Reshaping a minibinder against a head-to-tail adaptor

The starting design was a 65-residue helical minibinder, modelled with its second and third helices lying across a largely hydrophobic face of a head-to-tail adaptor from Alphaproteobacteria. All the structures and changes in binding described here came from prediction, not experiment.

Target sequence: MSTTIDQVEGVPASYPTTTPTVSAAVWQRLESYIAYRFTPRAVVWTVEGPGEWHPPLAPAVISKIEIWSDGAWSDITANAPDASPLGGYCLPGCGPYKFTASVGDGMTLPAIVAEAAQRLSAYMAAKPGTPGARSERIEAGSISIQRTRSESWMAAAIQNSGAADLLRNYRRV

Starting binder: HRRYKYKDPAGRRMLEEQERILRALGIESEEEIDRIMDLFESMYEETGDRRMVRGFFMFFLSWIQ

In silico complex, binder last:
């Protein structure tokens, strides 16, 4: 099993256009939770082999492959490691390897993904304030009580439901 | 929960898990759970992509904590 030890992601020129508009800030935050990019940007990965490696972001087009050898990066793009049938490469040695890529090229935004981004953006706008802190203006004098209930509610839910185990599984996505 | 009984066990397990998490976090209204889960179920039906759906779900969760 290979290990991606570094990722340098460039800033895209734009984010998807939606109606109603989803702000760049919302797209940036959303992208921190997903492995997909919907508009083009450059990415460079540093990977330690051996083993099978797949780009952590999709869709990816690799344009350059290098290996660290004798204190320098050597371009091996013309003699790339064997391709994996599932996309990616079978790395024969430890490397490390450096993959230069573009992600988000040619991605067609599925209509339901656009709608999800819009609904989640609207949900966020309707619930202003710190995530997890939800109170009405009438209860402003009891804000700490509401926040205490919110924190206590979360701790109890985690204890009683096994939600901590479920959330741990999501960290590996 | 019955709408998740189709022949895709991994997708069904994911959606059932997501519903369990919402309930564990104290969302008690069946109407609200249905609205939320309709979104993620529809996303899975159209994309077939569990990683994408989970990512959007985690984004949603970051706002209700």
């Amino acid at each position: 099993m290979s290990t991606t030890i570094d990722q340098v992601e460039g800033v895209p020129a734009s984010y998807p256009t939606t109606t109603p508009t989803v702000s760049a800030a919302v797209w940036q935050r959303l992208e921190s939770y997903i492995a997909y990019r919907f508009t083009p940007r450059a990415v460079v990965w540093t990977v330690e082999g051996p083993g099978e490696w797949h780009p952590p972001l999709a869709p990816a087009v690799i344009s350059k492959i290098e290996i660290w050898s004798d204190g320098a990066w050597s371009d091996i793009t013309a003699n790339a490691p064997d391709a994996s049938p599932l996309g990616g490469y079978c790395l024969p040695g430890c490397g490390p390897y450096k993959f230069t890529a573009s992600v988000g090229d040619g991605m067609t935004l599925p209509a339901i993904v656009a709608e999800a981004a819009q609904r989640l953006s609207a949900y966020m706008a309707a619930k202003p304030g710190t995530p997890g802190a939800r109170s009405e203006r009438i209860e402003a004098g009891s804000i700490s009580i509401q926040r205490t209930r919110s924190e206590s509610w979360m701790a109890a839910a985690i204890q009683n439901s096994g939600a901590a185990d479920l959330l741990r599984n999501y960290r590996r996505v | 929960h019955r709408r998740y009984k189709y022949k895709d066990p991994a997708g069904r397990r994911m959606l059932e898990e997501q519903e369990r998490i919402l309930r564990a976090l104290g969302i008690e209204s069946e109407e609200e759970i249905d609205r939320i889960m309709d979104l993620f179920e529809s996303m899975y039906e159209e994309t077939g992509d569990r990683r994408m759906v989970r990512g959007f779900f985690m984004f949603f969760l970051s706002w209700i904590q």

The binder's third helix set Phe56, Phe59, Phe60 and Trp63 against a surface that included the target's Leu30, Tyr33, Leu120, Tyr123 and Met124. Its second helix ran past the target's Ile112 and Ala116, while its first reached toward Trp153, Leu166 and Tyr170. A script chose the swaps, all in the binder, and each mutant was built on and compared with the best design so far.

F59Y was predicted to leave affinity about the same, and was not kept. The third-helix ring still met the target's Arg29, Leu30, Tyr33 and Leu120, but lost Val26 and Met124. The site seemed to tolerate an added hydroxyl without rewarding it.

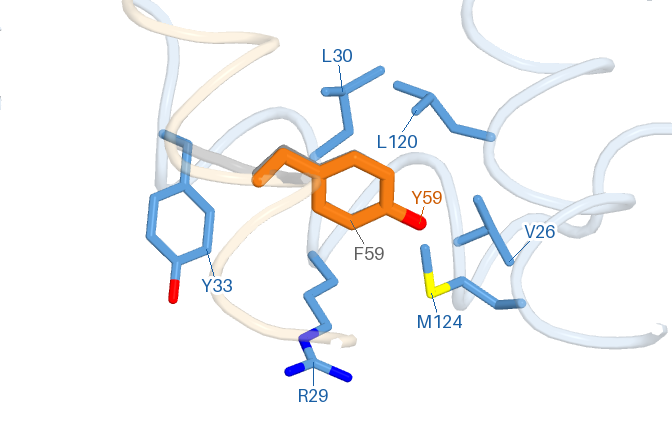
F59Y near the target's Arg29, Leu30 and Tyr33, with the old side chain gray, the new one orange and target residues blue. The close-ups each come from a single predicted structure, whose polar contacts are dashed; the discussion ignores those that don't recur across predictions.

With E17S, no real change in affinity was expected, so Glu17 stayed. In the first helix, the glutamate had rested against the target's Leu166 and Tyr170, which the shorter serine only grazed. That packing apparently contributed little.

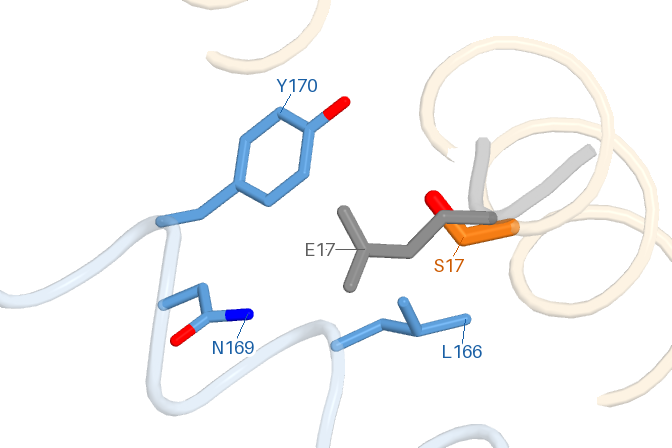
E17S beside the target's Leu166, Asn169 and Tyr170.

L39V/Q65G was also predicted to be neutral and was set aside. Valine in the second helix retained the leucine's contacts with the target's Ala116, Arg119 and Leu120, while the terminal glycine gave up Met154. The binder's Glu32 gained bonds to Tyr123 and Lys127, but its Met43 and Thr47 lost their packing.

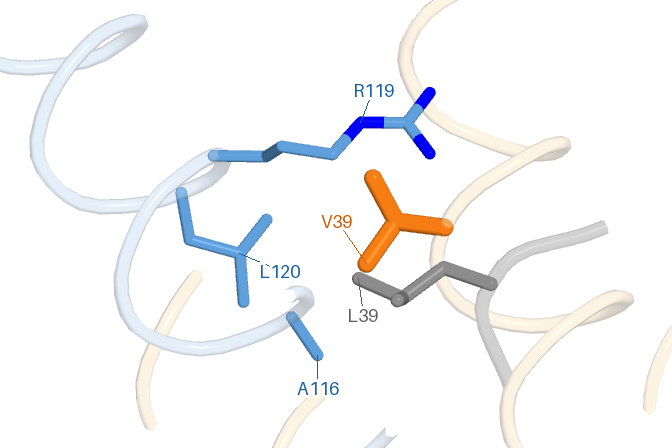
L39V beside the target's Ala116, Arg119 and Leu120.

The first-helix pair R20I/L25I was expected to reduce affinity. Arg20 had no steady contact, and its replacement hardly reached the target's Ser161. Leu25 had lain against the target's Trp153 and Met154, whereas isoleucine only brushed the latter. Isoleucine branches close to the backbone and may have suited this helix poorly, though neither swap was tested alone.

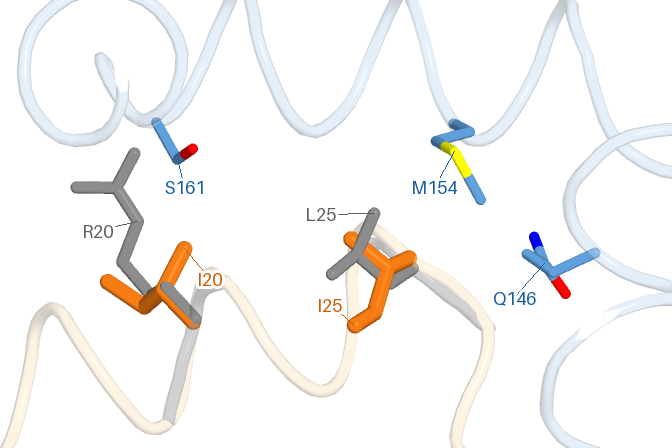
L25I and R20I near the target's Gln146, Met154 and Ser161, with the old binder overlaid on the new pose.

L39V/M58E was predicted to stabilize the complex and became the best design so far. Val39 again preserved the leucine's contacts. In the third helix, Glu58 kept the methionine's packing on the target's Tyr33 and Tyr170, let go of Leu167 and formed a salt bridge with Arg171. Glutamate can offer both a short nonpolar stem and a charged tip, which plausibly suited this mixed patch. The binder's Glu32 also gained a hydrogen bond to Tyr123, however, and the credit cannot be assigned to either swap.

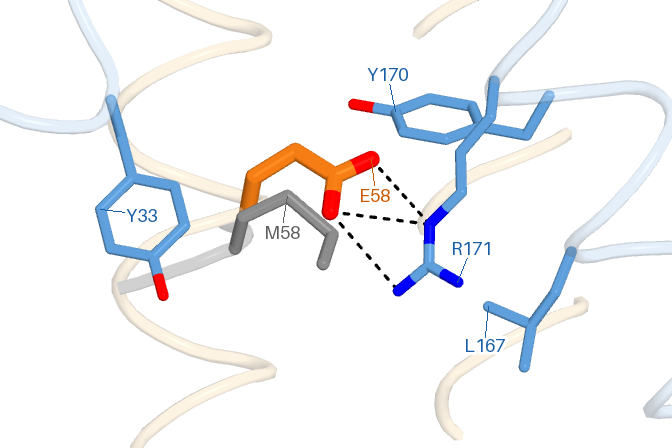
M58E among the target's Tyr33, Leu167, Tyr170 and Arg171.

For F40L/F56K, the prediction was a severely destabilized complex, with no reliable placement of the binder. Phe40, in the second helix, had touched the target's Leu120, and Phe56 had filled a site lined by the target's Leu30, Ile34, Val113, Ala116, Ala117 and Leu120. Burying a lysine's charge there would probably be costly, though shrinking Phe40 may have contributed.

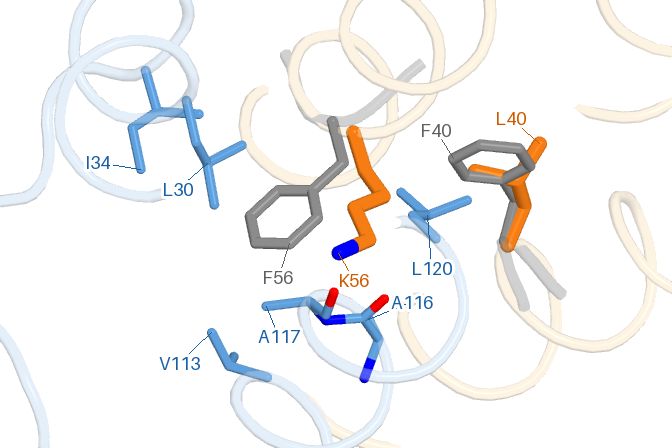
F56K and F40L overlaid on the earlier pose, near the target's Leu30, Ile34 and Leu120.

E17L/M43I/T47F was expected to reduce affinity. Leu17 packed on the target's Leu166 and Tyr170, and Ile43 kept the methionine's contact with Ala116. Where Thr47 had skimmed Ile112, the new second-helix ring met the target's Tyr36 and Val113. Meanwhile the binder's Asp49 lost its hydrogen bond to that tyrosine, and its Arg54 lost one to the backbone of Tyr170. The added hydrophobic contact may not have paid for the lost polar bonds.

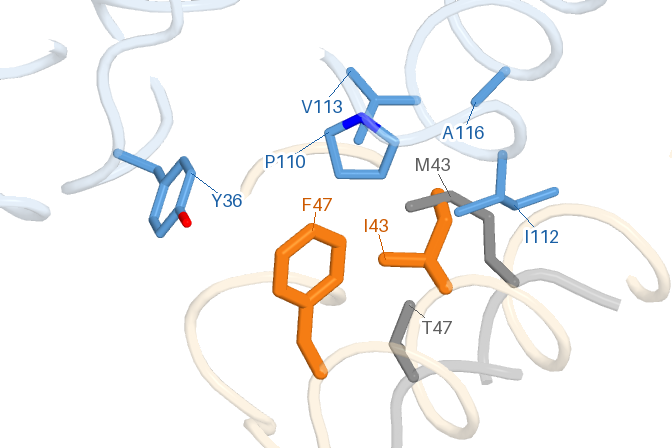
M43I and T47F near the target's Tyr36, Val113 and Ala116.

M52I/L61P, both in the third helix, was predicted to destabilize the complex greatly, leaving no dependable pose. Met52 had packed against the target's Tyr36 and Val113, while Leu61 was only marginally in touch with Leu167. Proline cannot donate a backbone hydrogen bond and may have disrupted the helix carrying the main aromatic residues, but the isoleucine could also have mattered.

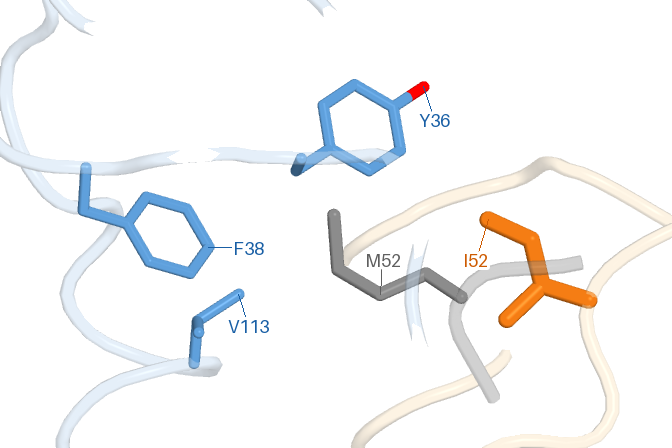
M52I overlaid on the earlier pose, beside the target's Tyr36, Phe38 and Val113.

A large drop in affinity was expected from M43R/G55N, which also yielded no trustworthy pose. Met43 had sat on the target's Ala116, and Gly55, in the third helix, lay just within reach of the target's Tyr33 and Ile34. A charge on that nonpolar surface, or a side chain where there had been none, could each have obstructed close packing.

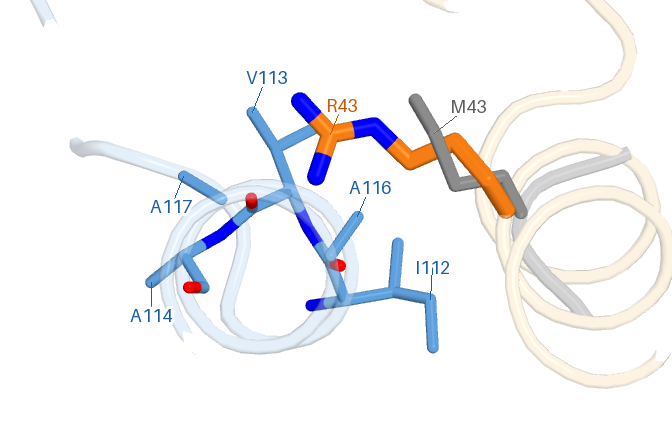
M43R overlaid on the earlier pose, near the target's Ile112, Val113 and Ala116.

L25A was predicted to enhance affinity and was carried forward. By this stage Leu25 only brushed the target's Trp153 and Ala157, and alanine made no steady contact. The binder shifted, and its Gln18 and Ile21 came away from Tyr170 and Leu166. Alanine favors helices and its small size may have allowed a better seating, but the contacts alone do not explain the gain.

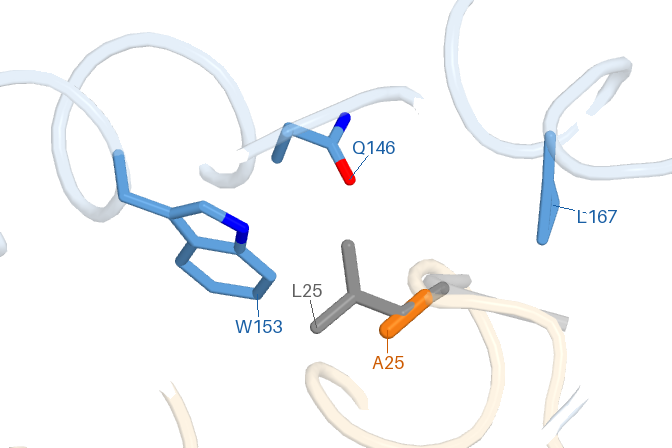
L25A near the target's Gln146, Trp153 and Leu167, with the old binder overlaid on the new pose.

Q18E/E32G/E41D was predicted to destabilize the complex severely, and no convincing pose emerged. Neither Gln18 nor Glu41 had been in steady contact. Glu32, in the second helix, had hydrogen-bonded to the target's Tyr123 and formed a salt bridge with Lys127. Glycine can do neither, which may have mattered in this design, though the swaps could also have disturbed the binder's fold.

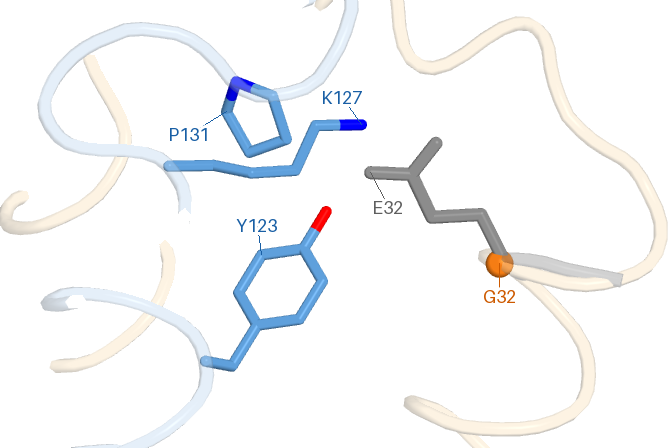
E32G overlaid on the earlier pose, beside the target's Tyr123, Lys127 and Pro131.

I21M/E32F was expected to reduce affinity. Position 21 made no steady contact before or after. Phe32 still lay against the target's Tyr123 in a shifted pose, but without the hydrogen bond or the salt bridge to Lys127. This suggested that the edge of the site preferred a carboxylate to a ring.

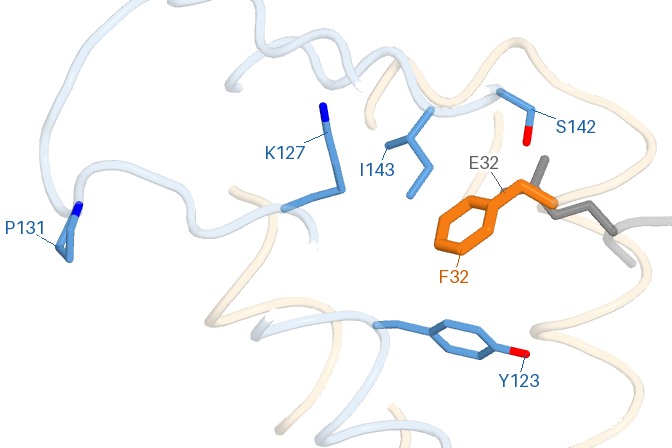
E32F near the target's Tyr123, Lys127 and Pro131.

With E32G/Q65G, predicted affinity fell sharply. Gly32 lost all steady contact, including the bonds to Tyr123 and Lys127, and the binder's last residue went from packing on Trp153 to grazing Arg147 and Met154. The pose moved too. Losing the acid was a plausible cause, although the terminal swap could have added to it.

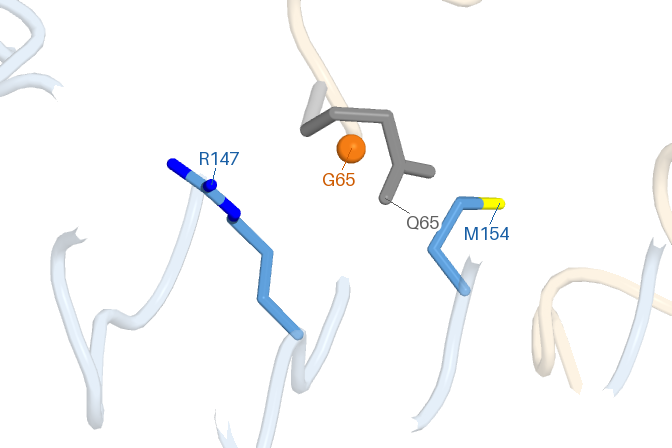
Q65G near the target's Arg147 and Met154, with the old binder overlaid on the new pose.

R35A/Q65G was predicted to destabilize the complex. Arg35, in the second helix, had made only glancing contact with the target's Arg119, and Gln65 had rested on Trp153. Neither replacement held a steady contact in the shifted pose, so the lost terminal packing was one possible explanation.

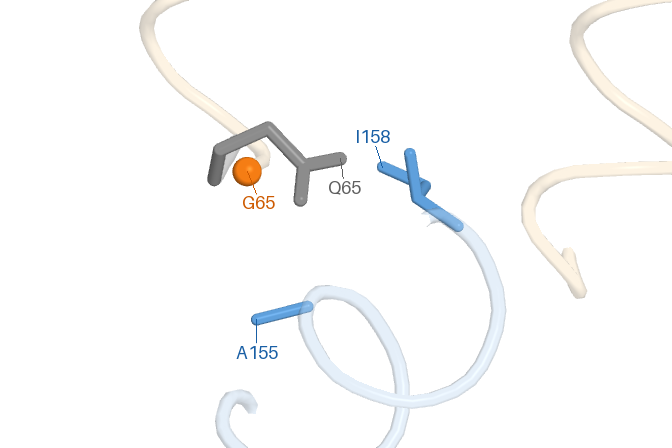
Q65G near the target's Ala155 and Ile158, with the old binder overlaid on the new pose.

E46Y/F56M was expected to reduce affinity substantially. Tyr46 packed on the target's Ile112 from the second helix, as the glutamate had. Met56 kept the target's Leu30 and Ala116 but lost Ile34 and Ala117, and the binder moved. Together with the lysine mutant, this hinted that the site needed the breadth of a ring, although neither swap at position 56 came alone.

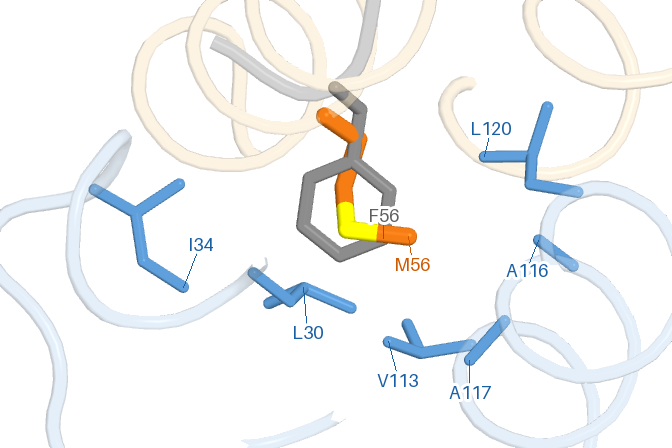
F56M among the target's Leu30, Ile34, Ala116 and Ala117.

I27T/R35A/E41D was predicted to stabilize the complex and took over as the best design so far. Ile27, in the loop after the first helix, had no steady contact, whereas Thr27 made a backbone hydrogen bond to the target's Lys127. Ala35 barely reached Arg119, like the arginine before it, and position 41 stayed off the interface. As the pose shifted, the binder's Glu28 took over the hydrogen bond to Tyr123 from Glu32. A better-placed loop may have been responsible, but no single swap could be credited.

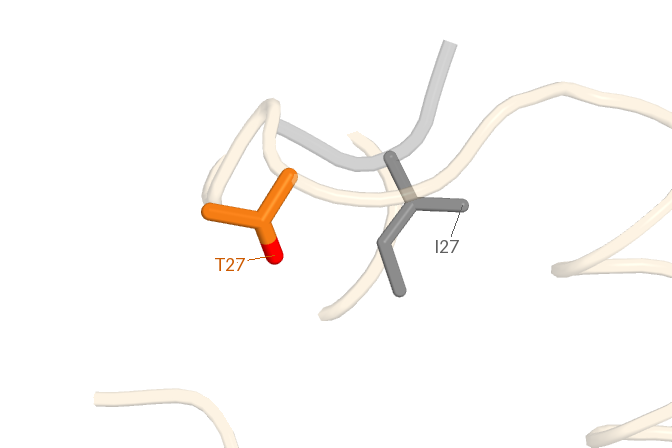
I27T, with the old binder overlaid on the new pose and no target residue close enough to draw.

For E32G/Y44L/Q65G, a large loss of affinity was expected. Gly32 gave up the salt bridge to Lys127 and only skimmed Tyr123. Position 44 made no steady contact either way, and position 65 remained marginal. In the shifted pose, the binder's Ile36 and Val39 lost Tyr123 and Leu120 respectively, suggesting a loosened second helix despite new contacts elsewhere.

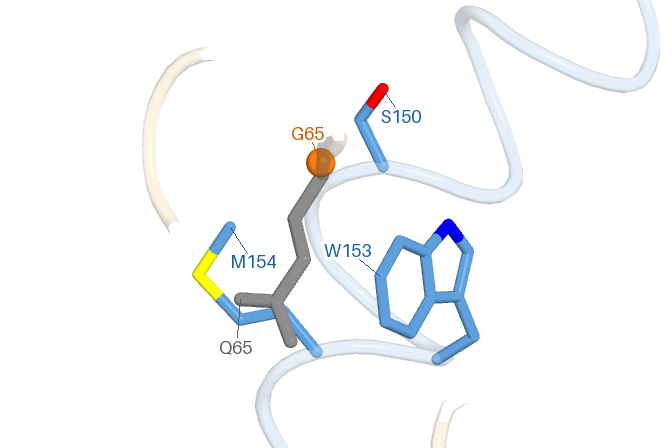
Q65G near the target's Ser150, Trp153 and Met154, with the old binder overlaid on the new pose.

T27Q/T47Q was predicted to reduce affinity. Gln27 retained the backbone hydrogen bond to Lys127, and Gln47 packed on the target's Pro110, Ile112 and Val113, where threonine had hardly made contact. The binder also shifted. Setting a polar amide against nonpolar residues may have been unfavorable, but the contacts gave no clear reason.

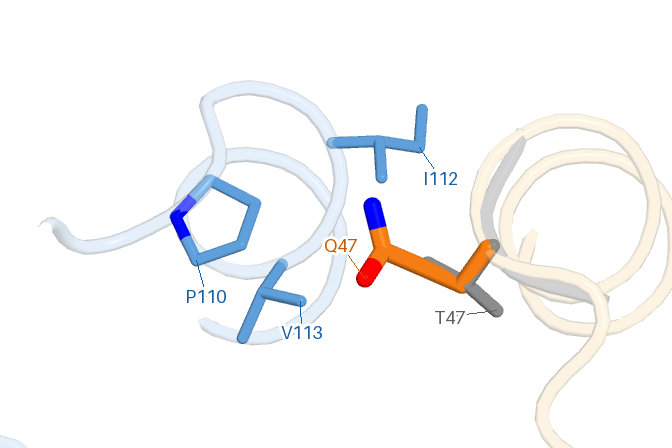
T47Q near the target's Pro110, Ile112 and Val113, with the old binder overlaid on the new pose.

E32G/E45I was expected to enhance affinity and was kept. Gly32 again lost the salt bridge to Lys127, and position 45, in the second helix, had no steady contact before or after. The binder resettled with its Trp63 against the target's Val26, Leu120 and Ser121, while its Phe56 left Ala117 and its Phe59 left Met124. Glu32 was therefore not indispensable, perhaps because Glu28 could now serve the same target residues. Since E32G had just fared badly on this same background, its companion swaps evidently mattered.

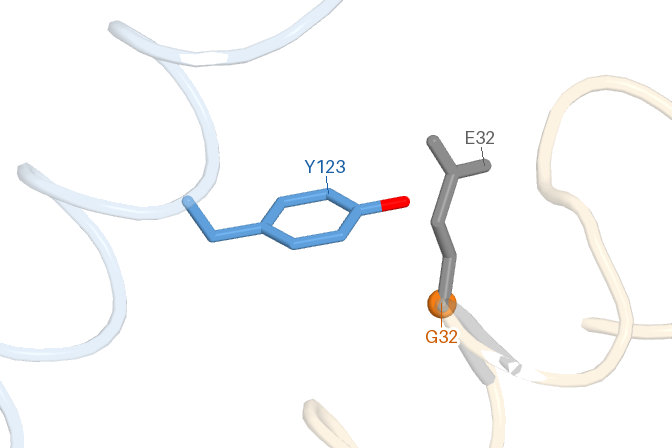
E32G beside the target's Tyr123, with the old binder overlaid on the new pose.

That mutant was the best overall, carrying L25A/I27T/E32G/R35A/L39V/E41D/E45I/M58E. Its interface was modelled with confidence, and its predicted affinity was far above that of the starting design.

Final binder: HRRYKYKDPAGRRMLEEQERILRAAGTESEEGIDAIMDVFDSMYIETGDRRMVRGFFEFFLSWIQ

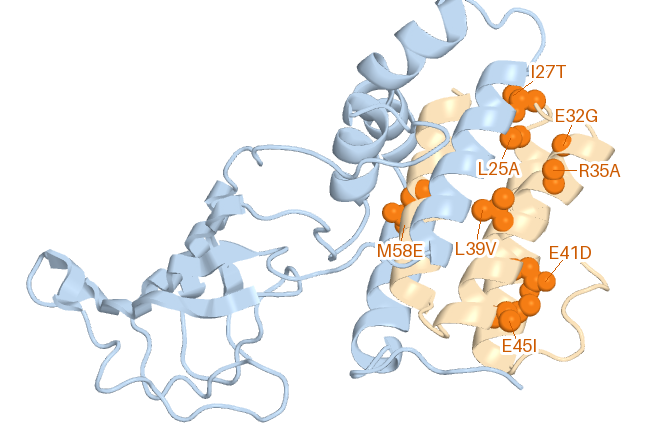
The final complex, with the target pale blue, the binder pale orange and side chains that differ from the start as orange spheres.

Against this target, the predictions favored an intact third helix carrying large aromatic side chains. The binder's Phe56 covered the target's Leu30, Ile34 and Ala116, its Phe59 met the target's Val26, Arg29, Leu30 and Tyr33, and its Phe60 and Trp63 shared Leu120 and Met124. Nonpolar residues at binder positions 36, 39, 40, 43, 52 and 64 completed the patch, while the first helix ended up with no firm contact.

Around the rim, the models favored polar partners. The binder's Glu28 bonded to Tyr123 and Lys127, its Asp38 paired with Arg119, and its Ser62 hydrogen-bonded to the target's Arg29 and Tyr33. Its Glu58 still packed on that tyrosine, though the salt bridge to Arg171 did not last. Judging from mutants with several swaps, the predictions argued against positive charges in the hydrophobic patch, proline in the third helix, replacing the ring at position 56, enlarging positions 47 or 55, and leaving Tyr123 and Lys127 without an acidic partner.